Editing an antibody against a cyanobacterial DUF190 protein

The target is a DUF190 domain-containing protein from Cyanophyceae, and the sequence used here may be just one domain of it. The binder is an antibody Fv, a pair of heavy and light variable domains. All the structures and outcomes below come from computation, and none has been measured in an experiment.

Target sequence: MIWQQLTIYIGESDRWHHQPLYTALIELARKQGLPGATATRAIAGFGKHSTIHTTHLLELSSDLPVVVTIIDRGEAISQFLPLVREMVKDGLVTLHTVEVLHHAPTS

Starting antibody: VH: QVQLQQSGAELMKPGASVKISCKATGYTFLLHAIEWVKQRPGHGLEWIGEIVIYVGIVHYNEKFKGKATFTADKSSNTAYMQLSSLTSEDSAVYYCARSNDEDPETLAYWGQGTSVTVSS VL: DIKMTQSPSSMYASLGERVTITCKASQDISKYLNWFQQKPGKSPKTLIYRADKLEDGVPSRFSGSGSGQDYSLTISSLEYEDMGIYYCLQLFSQPPTFGSGTKLEIK

Co-folded model of the target and the binder:
Amino acid sequence: MIWQQLTIYIGESDRWHHQPLYTALIELARKQGLPGATATRAIAGFGKHSTIHTTHLLELSSDLPVVVTIIDRGEAISQFLPLVREMVKDGLVTLHTVEVLHHAPTS
Amino acid sequence: QVQLQQSGAELMKPGASVKISCKATGYTFLLHAIEWVKQRPGHGLEWIGEIVIYVGIVHYNEKFKGKATFTADKSSNTAYMQLSSLTSEDSAVYYCARSNDEDPETLAYWGQGTSVTVSS
Amino acid sequence: DIKMTQSPSSMYASLGERVTITCKASQDISKYLNWFQQKPGKSPKTLIYRADKLEDGVPSRFSGSGSGQDYSLTISSLEYEDMGIYYCLQLFSQPPTFGSGTKLEIK
Repeated sequence: MIWQQLTIYIGESDRWHHQPLYTALIELARKQGLPGATATRAIAGFGKHSTIHTTHLLELSSDLPVVVTIIDRGEAISQFLPLVREMVKDGLVTLHTVEVLHHAPTS
Repeated sequence: QVQLQQSGAELMKPGASVKISCKATGYTFLLHAIEWVKQRPGHGLEWIGEIVIYVGIVHYNEKFKGKATFTADKSSNTAYMQLSSLTSEDSAVYYCARSNDEDPETLAYWGQGTSVTVSS
Repeated sequence: DIKMTQSPSSMYASLGERVTITCKASQDISKYLNWFQQKPGKSPKTLIYRADKLEDGVPSRFSGSGSGQDYSLTISSLEYEDMGIYYCLQLFSQPPTFGSGTKLEIK
């Protein structure tokens, strides 16, 4: 059984149907029965528009980079990936194999 | 060309339910959410919510939770909004809308509107 | 909810005049703003999306500008067919919210 990590690099102010894109990705992962999804806010970074964002200046502006991480079996990731491709227009999406040492049963 | 054709005007009694349809033509129905908007004279415009068809997700304005229910029939390319427990406050023109092809965060194509009148 | 404060609430202008309508959001909406026109008994007609992009079929005398919390719609040279009520709409955060409208009348 091959397990994979799907990593999605987007902006905090990216939207999907009038809500944060990172929130939408987490909600859709949950609806699809995936075991979990985590959004992590970066302290600095830049993306496609070459605008540097950092917590020093941007604590008041809320447009920090966000990384959404999803770990599941390769088959489940493959079924979820078409939705991610439709939702993420300007972000980076990466995929790599992971070895899972422990996991809880899906509730 | 994109068209959103809504069902006709409705005259309803208090406490009844009404179901408004929005038939989509000229595009692939699954690719765009259907947004619903209420307009009352003197109260402006209010977003009721949306149905994101390709993922089967509905989002409701909290103000309309329990009042409005969205569904879609993919085989007929038709979205529906049901309004329950009608009162005079529900008398309005209701629009469906979808985004343009460039930016999903738009209301670019509008239906012709459906007038609902709730009489006592 | 994000409050959209639109001004003026109504105005008179002459044919050929430059007209500007403003909309202020209660927080940064990152240019997720539409402008639309509504004539009596008609459905809305969207003019501008993403604050400054012209919808197909809309005359080039219409333009939008702004960022952050402050946005404007400009009609460079008023024509008779431009009479109606103009609204702004933010689509940054749920629920999307509308301005109260600007009624434009010709002297």

The site on the target has two parts: a loop made of R15, W16, H17, H18 and Q19, and a helical surface made of E27, L28, K31, Q32, L83, E86 and M87. Antibody residues are always marked heavy or light, and are numbered sequentially along each chain instead of by an antibody scheme. Each variant is built on the best design so far, the incumbent, and compared with it.

1. The first variant combines heavy V55Y and light P96S. The valine, in CDR-H2, sits against target W16, L28 and L83, while the proline, in CDR-L3, touches target H18. Computed binding goes down, and the starting design remains the incumbent. The variant has no reliable placement on the target, so its contacts are unknown. Tyrosine may be too bulky for the valine's hydrophobic niche, or serine may loosen a loop that proline holds in shape.

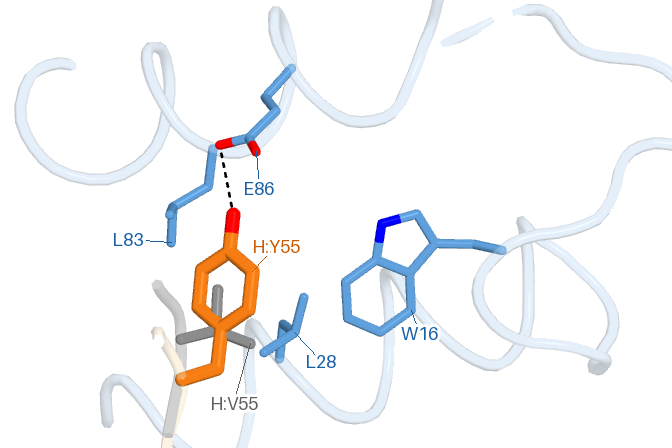
Heavy V55Y near target W16, L28, L83 and E86, with the old side chain in gray, the new one in orange and the target's residues in blue. The close-ups each come from a single predicted structure, whose polar contacts are dashed; the description keeps to bonds found in a majority of the models.

2. Light S93T adds a methyl group to a CDR-L3 serine that only grazes target H18. The edit is predicted to be harmless, but brings no gain and is not kept. Threonine stays just as distant from the histidine, which probably explains the tie. Elsewhere, heavy V55 loses touch with target L83, and heavy I57 with target L28.

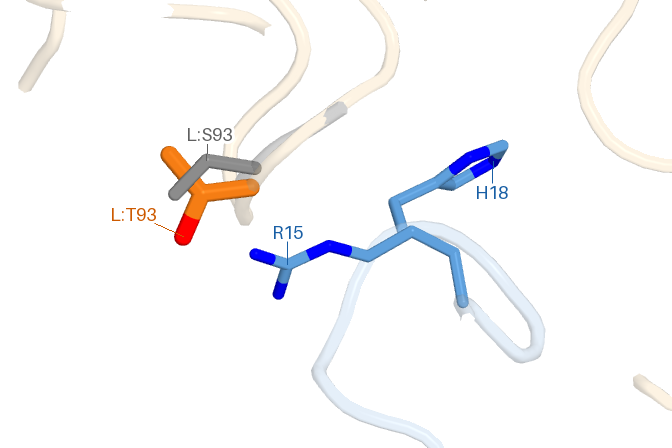
Light S93T beside target R15 and H18.

3. Three edits arrive together: heavy E35T, light S93N and light Q94L. Heavy E35, in CDR-H1, hydrogen-bonds to target H18, which light S93 merely brushes. Light Q94 lies against that histidine and bonds to the backbone of target H17 and H18. The variant comes out ahead in the prediction and becomes the incumbent. Light N93 now hydrogen-bonds to target R15, and light L94 keeps both the contact and the backbone bond with H18. Heavy T35 makes no lasting contact, but heavy E50 picks up a bond to H18. The loop may be better served by this arrangement, though no single edit can take the credit.

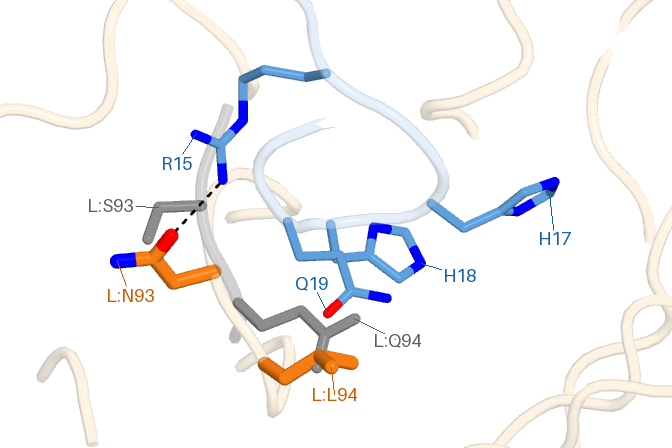
Light Q94L and S93N with target R15, H17, H18 and Q19.

4. Light F92N puts a small amide in place of a CDR-L3 phenylalanine, which rests against target R15 and hydrogen-bonds to it through its own backbone. Computed binding goes down sharply, and the edit is dropped. No dependable pose emerges. Since this is the only edit, the ring is the likely missing piece: an aromatic face suits arginine's flat, charged end and its aliphatic stem, and asparagine offers little such surface.

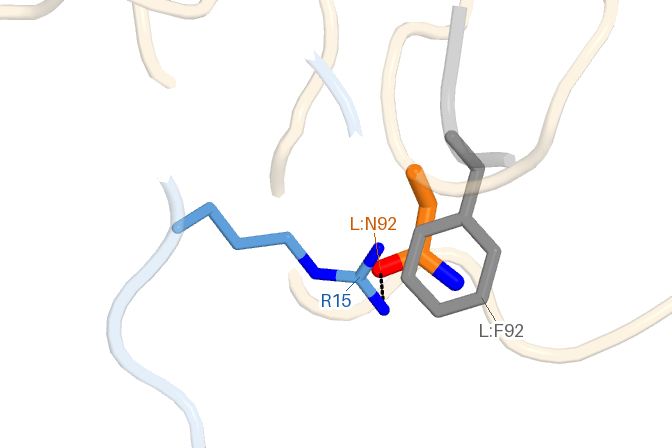
Light F92N next to target R15.

5. Next come heavy V52K and light L94M. The valine, in CDR-H2, nestles against target W16 and H17, and the leucine holds target H18 through side-chain contact and a backbone bond. The pair is predicted to impair binding severely, so the incumbent stands. Again the complex cannot be placed with confidence. A charged lysine pressed against two rings is the more obvious suspect, but the milder methionine edit is not tested separately.

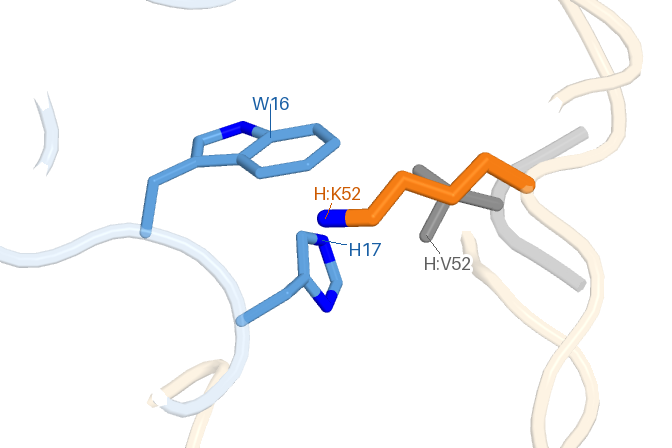
Heavy V52K with target W16 and H17, the variant laid onto the earlier design's pose.

6. This variant carries heavy Y54N, light F92G and light N93L. The tyrosine, in CDR-H2, leans on target E86, while both light residues engage target R15. It comes out far behind in the prediction and is discarded. Heavy N54 forms a hydrogen bond to E86. Light G92 keeps the backbone bond to R15 but has no side chain to cover it, and light L93 hardly reaches the target. Heavy V55, G56 and I57 also lose helical contacts. The result fits variant 4 in suggesting that the backbone bond at light 92 is not enough, although the other edits may contribute.

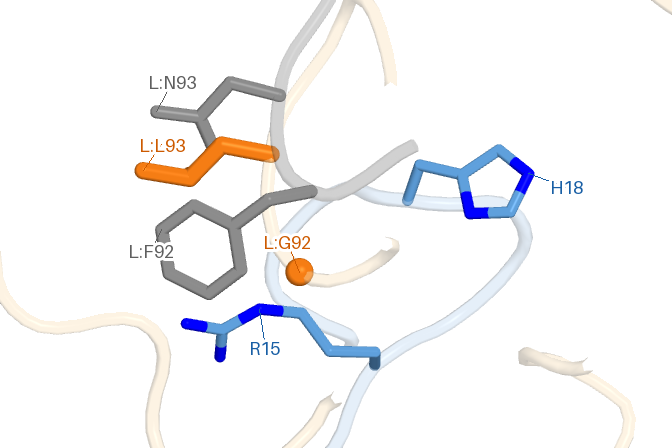
Light F92G and N93L with target R15 and H18.

7. Heavy F29L shrinks a CDR-H1 residue that has no consistent contact with the target. The edit is predicted to stabilize the complex, and it joins the incumbent. The leucine touches target E86, and its neighbors gain contacts too: heavy L30 bonds to E86 through its backbone, and heavy L31 meets target W16 and makes a backbone bond to H17. Heavy V52, Y54 and V55 each give up a contact. The smaller side chain seems to let CDR-H1 settle against the site, so much of the benefit may be indirect.

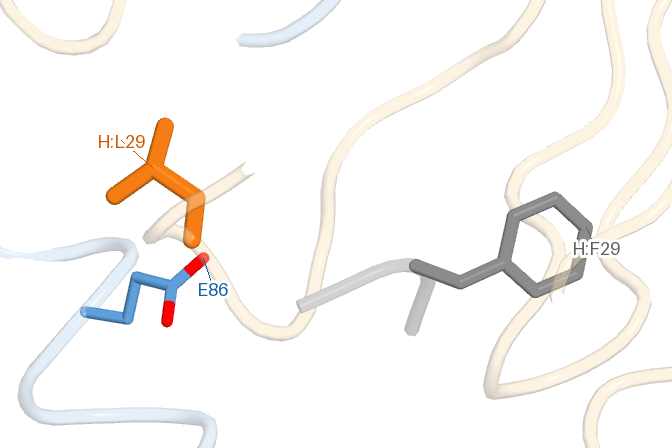
Heavy F29L near target E86, the old binder laid onto the new pose.

8. Heavy L29W is paired with light N93H. The leucine contacts target E86, and the asparagine hydrogen-bonds to target R15. Together the edits are predicted to be harmful, and neither is kept. Tryptophan still reaches E86, but the histidine only skims R15, and target H18 loses its bonds to heavy E50 and light L94. A large ring at heavy 29 may undo the fit gained with leucine, though the disturbance around CDR-L3 could matter as well.

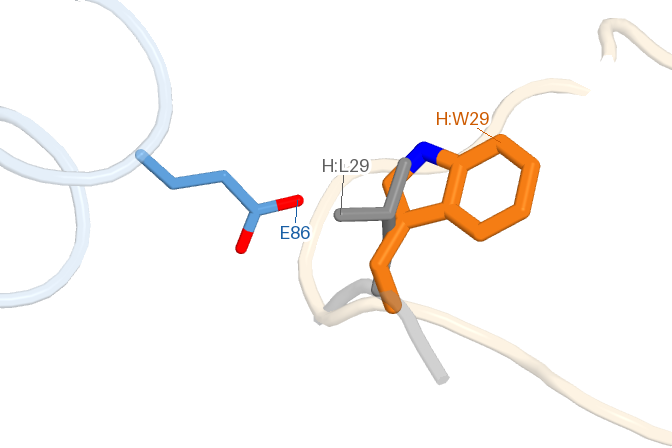
Heavy L29W beside target E86.

9. The edits here are heavy V52I and heavy E105N. The valine touches target W16. The glutamate, in CDR-H3, lies against target W16 and H17, bonding to the backbone of H17 and H18 and to the H18 side chain. Computed binding goes up, making this the new incumbent. Isoleucine spans both W16 and H17, and asparagine bonds to the backbone of R15, H17 and H18. Heavy P104 also gains contacts with W16 and H17. An amide can both donate and accept hydrogen bonds, which plausibly suits an exposed backbone better than a carboxylate does. The isoleucine's extra carbon may help too.

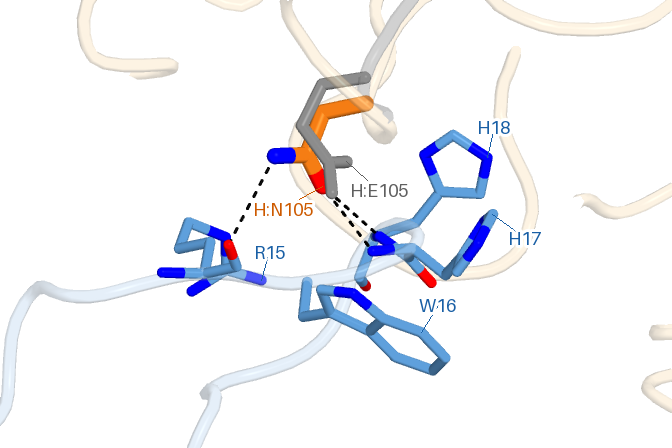
Heavy E105N with target R15, W16, H17 and H18.

10. Light N93T replaces the asparagine that hydrogen-bonds to target R15. Computed binding holds about level, and the asparagine stays. Threonine loses the bond and makes only glancing contact with R15 and H18. That bond therefore looks dispensable here, a reason for caution in crediting it with the gain in variant 3.

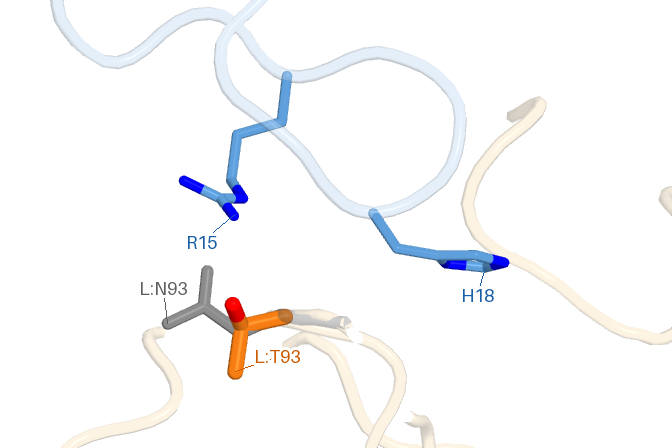
Light N93T near target R15 and H18.

11. Heavy T35E restores the original glutamate where threonine has no regular contact, and heavy T106S trims a CDR-H3 residue that just brushes target H18. The variant draws level in the prediction and is not adopted. Glutamate again touches and hydrogen-bonds to H18, while serine has no stable contact. Other contacts shift both ways, with heavy L30 and Y54 leaving target L83. The restored bond may only repay the cost of taking a charge out of water.

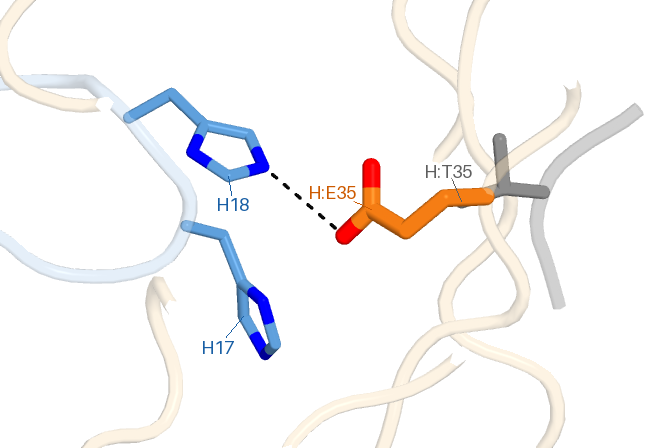
Heavy T35E with target H17 and H18.

12. Heavy Y54L and light F92Y alter two aromatic residues, the first resting on target L83 and the second on target R15. The pair is predicted to be neutral, leaving the incumbent in place. Leucine scarcely reaches L83, whereas tyrosine preserves both the side-chain contact and the backbone bond with R15. Set beside asparagine and glycine, this supports the idea that light 92 needs a ring. The ring at heavy 54 appears less important.

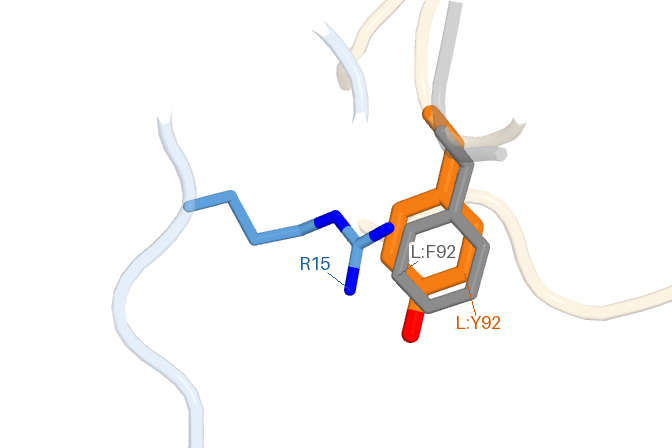
Light F92Y beside target R15.

13. Heavy G56L and heavy I57G change adjacent CDR-H2 residues. The glycine is at the fringe of target K31, and the isoleucine lies across target E27, L28 and K31. The edits are predicted to destabilize the complex and are set aside. Neither new residue keeps hold of the target, and heavy H59 loses its bond to E27. Removing the isoleucine probably uncovers a useful patch of helix, though replacing the glycine could also strain the turn.

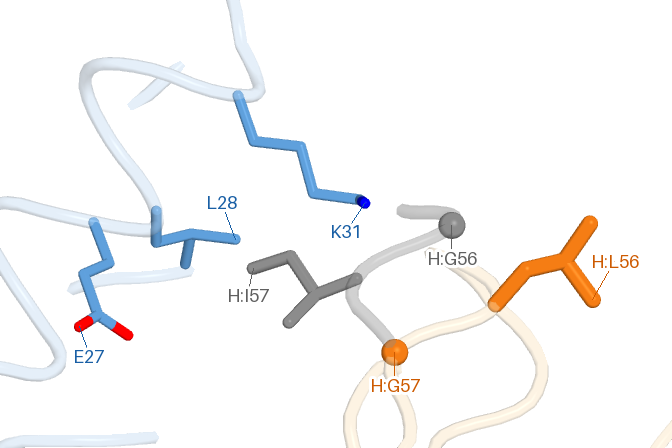
Heavy I57G and G56L with target E27, L28 and K31.

14. Threonine goes into two places, as heavy E50T and light L94T. The glutamate, in CDR-H2, now only grazes target H17 and H18. The leucine touches target H18 and Q19 and shares a backbone bond with H18. Computed binding is essentially unchanged, so neither edit is carried forward. Heavy T50 remains peripheral, while light T94 keeps the backbone bond and trades the leucine's packing for another bond to the H18 backbone. The exchange seems to be roughly even.

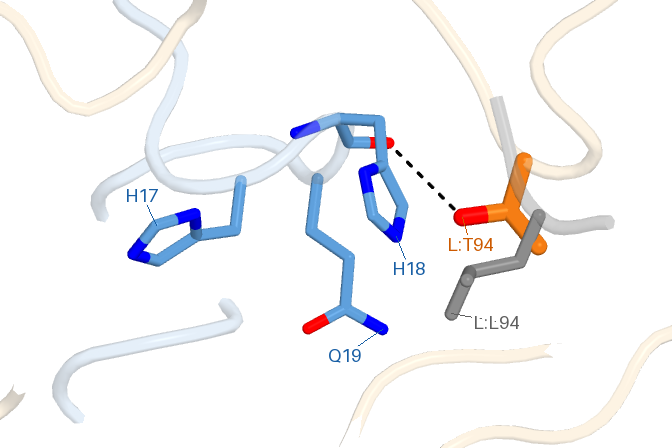
Light L94T with target H17, H18 and Q19.

15. This variant brings together heavy L30F, L31W and H59K. Heavy L30 contacts target L83 and E86, heavy L31 reaches target W16, H17, L83, E86 and M87, and heavy H59 hydrogen-bonds to target E27. The prediction is about even, and the incumbent is retained. Phenylalanine makes no sustained contact, and tryptophan keeps only E86. Lysine bonds to target Q19 and the H17 backbone, and heavy W47 and E50 gain loop contacts. These gains may compensate, but the contacts do not really explain why so many losses cost so little.

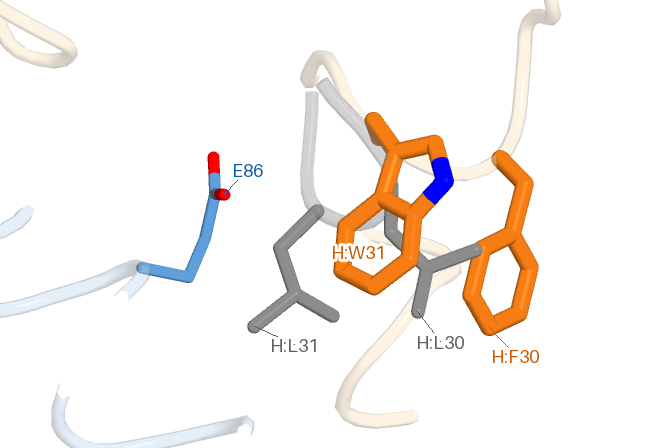
Heavy L31W and L30F near target E86, the old binder laid onto the new pose.

The best design overall is variant 9, which carries heavy F29L, E35T, V52I and E105N with light S93N and Q94L. It comes out far ahead of the starting antibody in the prediction, with moderate confidence in its modelled interface.

Final antibody: VH: QVQLQQSGAELMKPGASVKISCKATGYTLLLHAITWVKQRPGHGLEWIGEIIIYVGIVHYNEKFKGKATFTADKSSNTAYMQLSSLTSEDSAVYYCARSNDEDPNTLAYWGQGTSVTVSS VL: DIKMTQSPSSMYASLGERVTITCKASQDISKYLNWFQQKPGKSPKTLIYRADKLEDGVPSRFSGSGSGQDYSLTISSLEYEDMGIYYCLQLFNLPPTFGSGTKLEIK

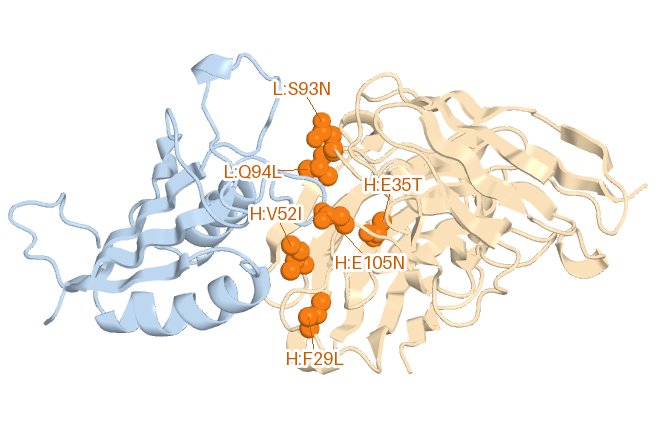
The whole final complex, with the target in pale blue, the binder in pale orange and the side chains that differ from the start as orange spheres.

The predictions favor a binder that grips the target loop from R15 to H18 with both chains. The clearest preference is an aromatic ring at light 92 against target R15. The best design also has a branched hydrophobic side chain at heavy 52 against target W16 and H17, and an amide at heavy 105 to bond with the loop's backbone, though those two edits are only tested together. Light 94 makes its backbone bond to target H18 with glutamine, leucine or threonine, and side-chain hydrogen bonds from light 93 and heavy 35 look optional.

On the helical side, the predictions favor leucine at heavy 29 near target E86, and are consistent with keeping aliphatic side chains at heavy 55 and 57 over target L28. The main thing to avoid is a small side chain at light 92. Lysine at heavy 52, large rings at heavy 29 or 55, serine at light 96, and leucine at heavy 56 with glycine at heavy 57 are also suspect, although each appears only in variants with more than one edit.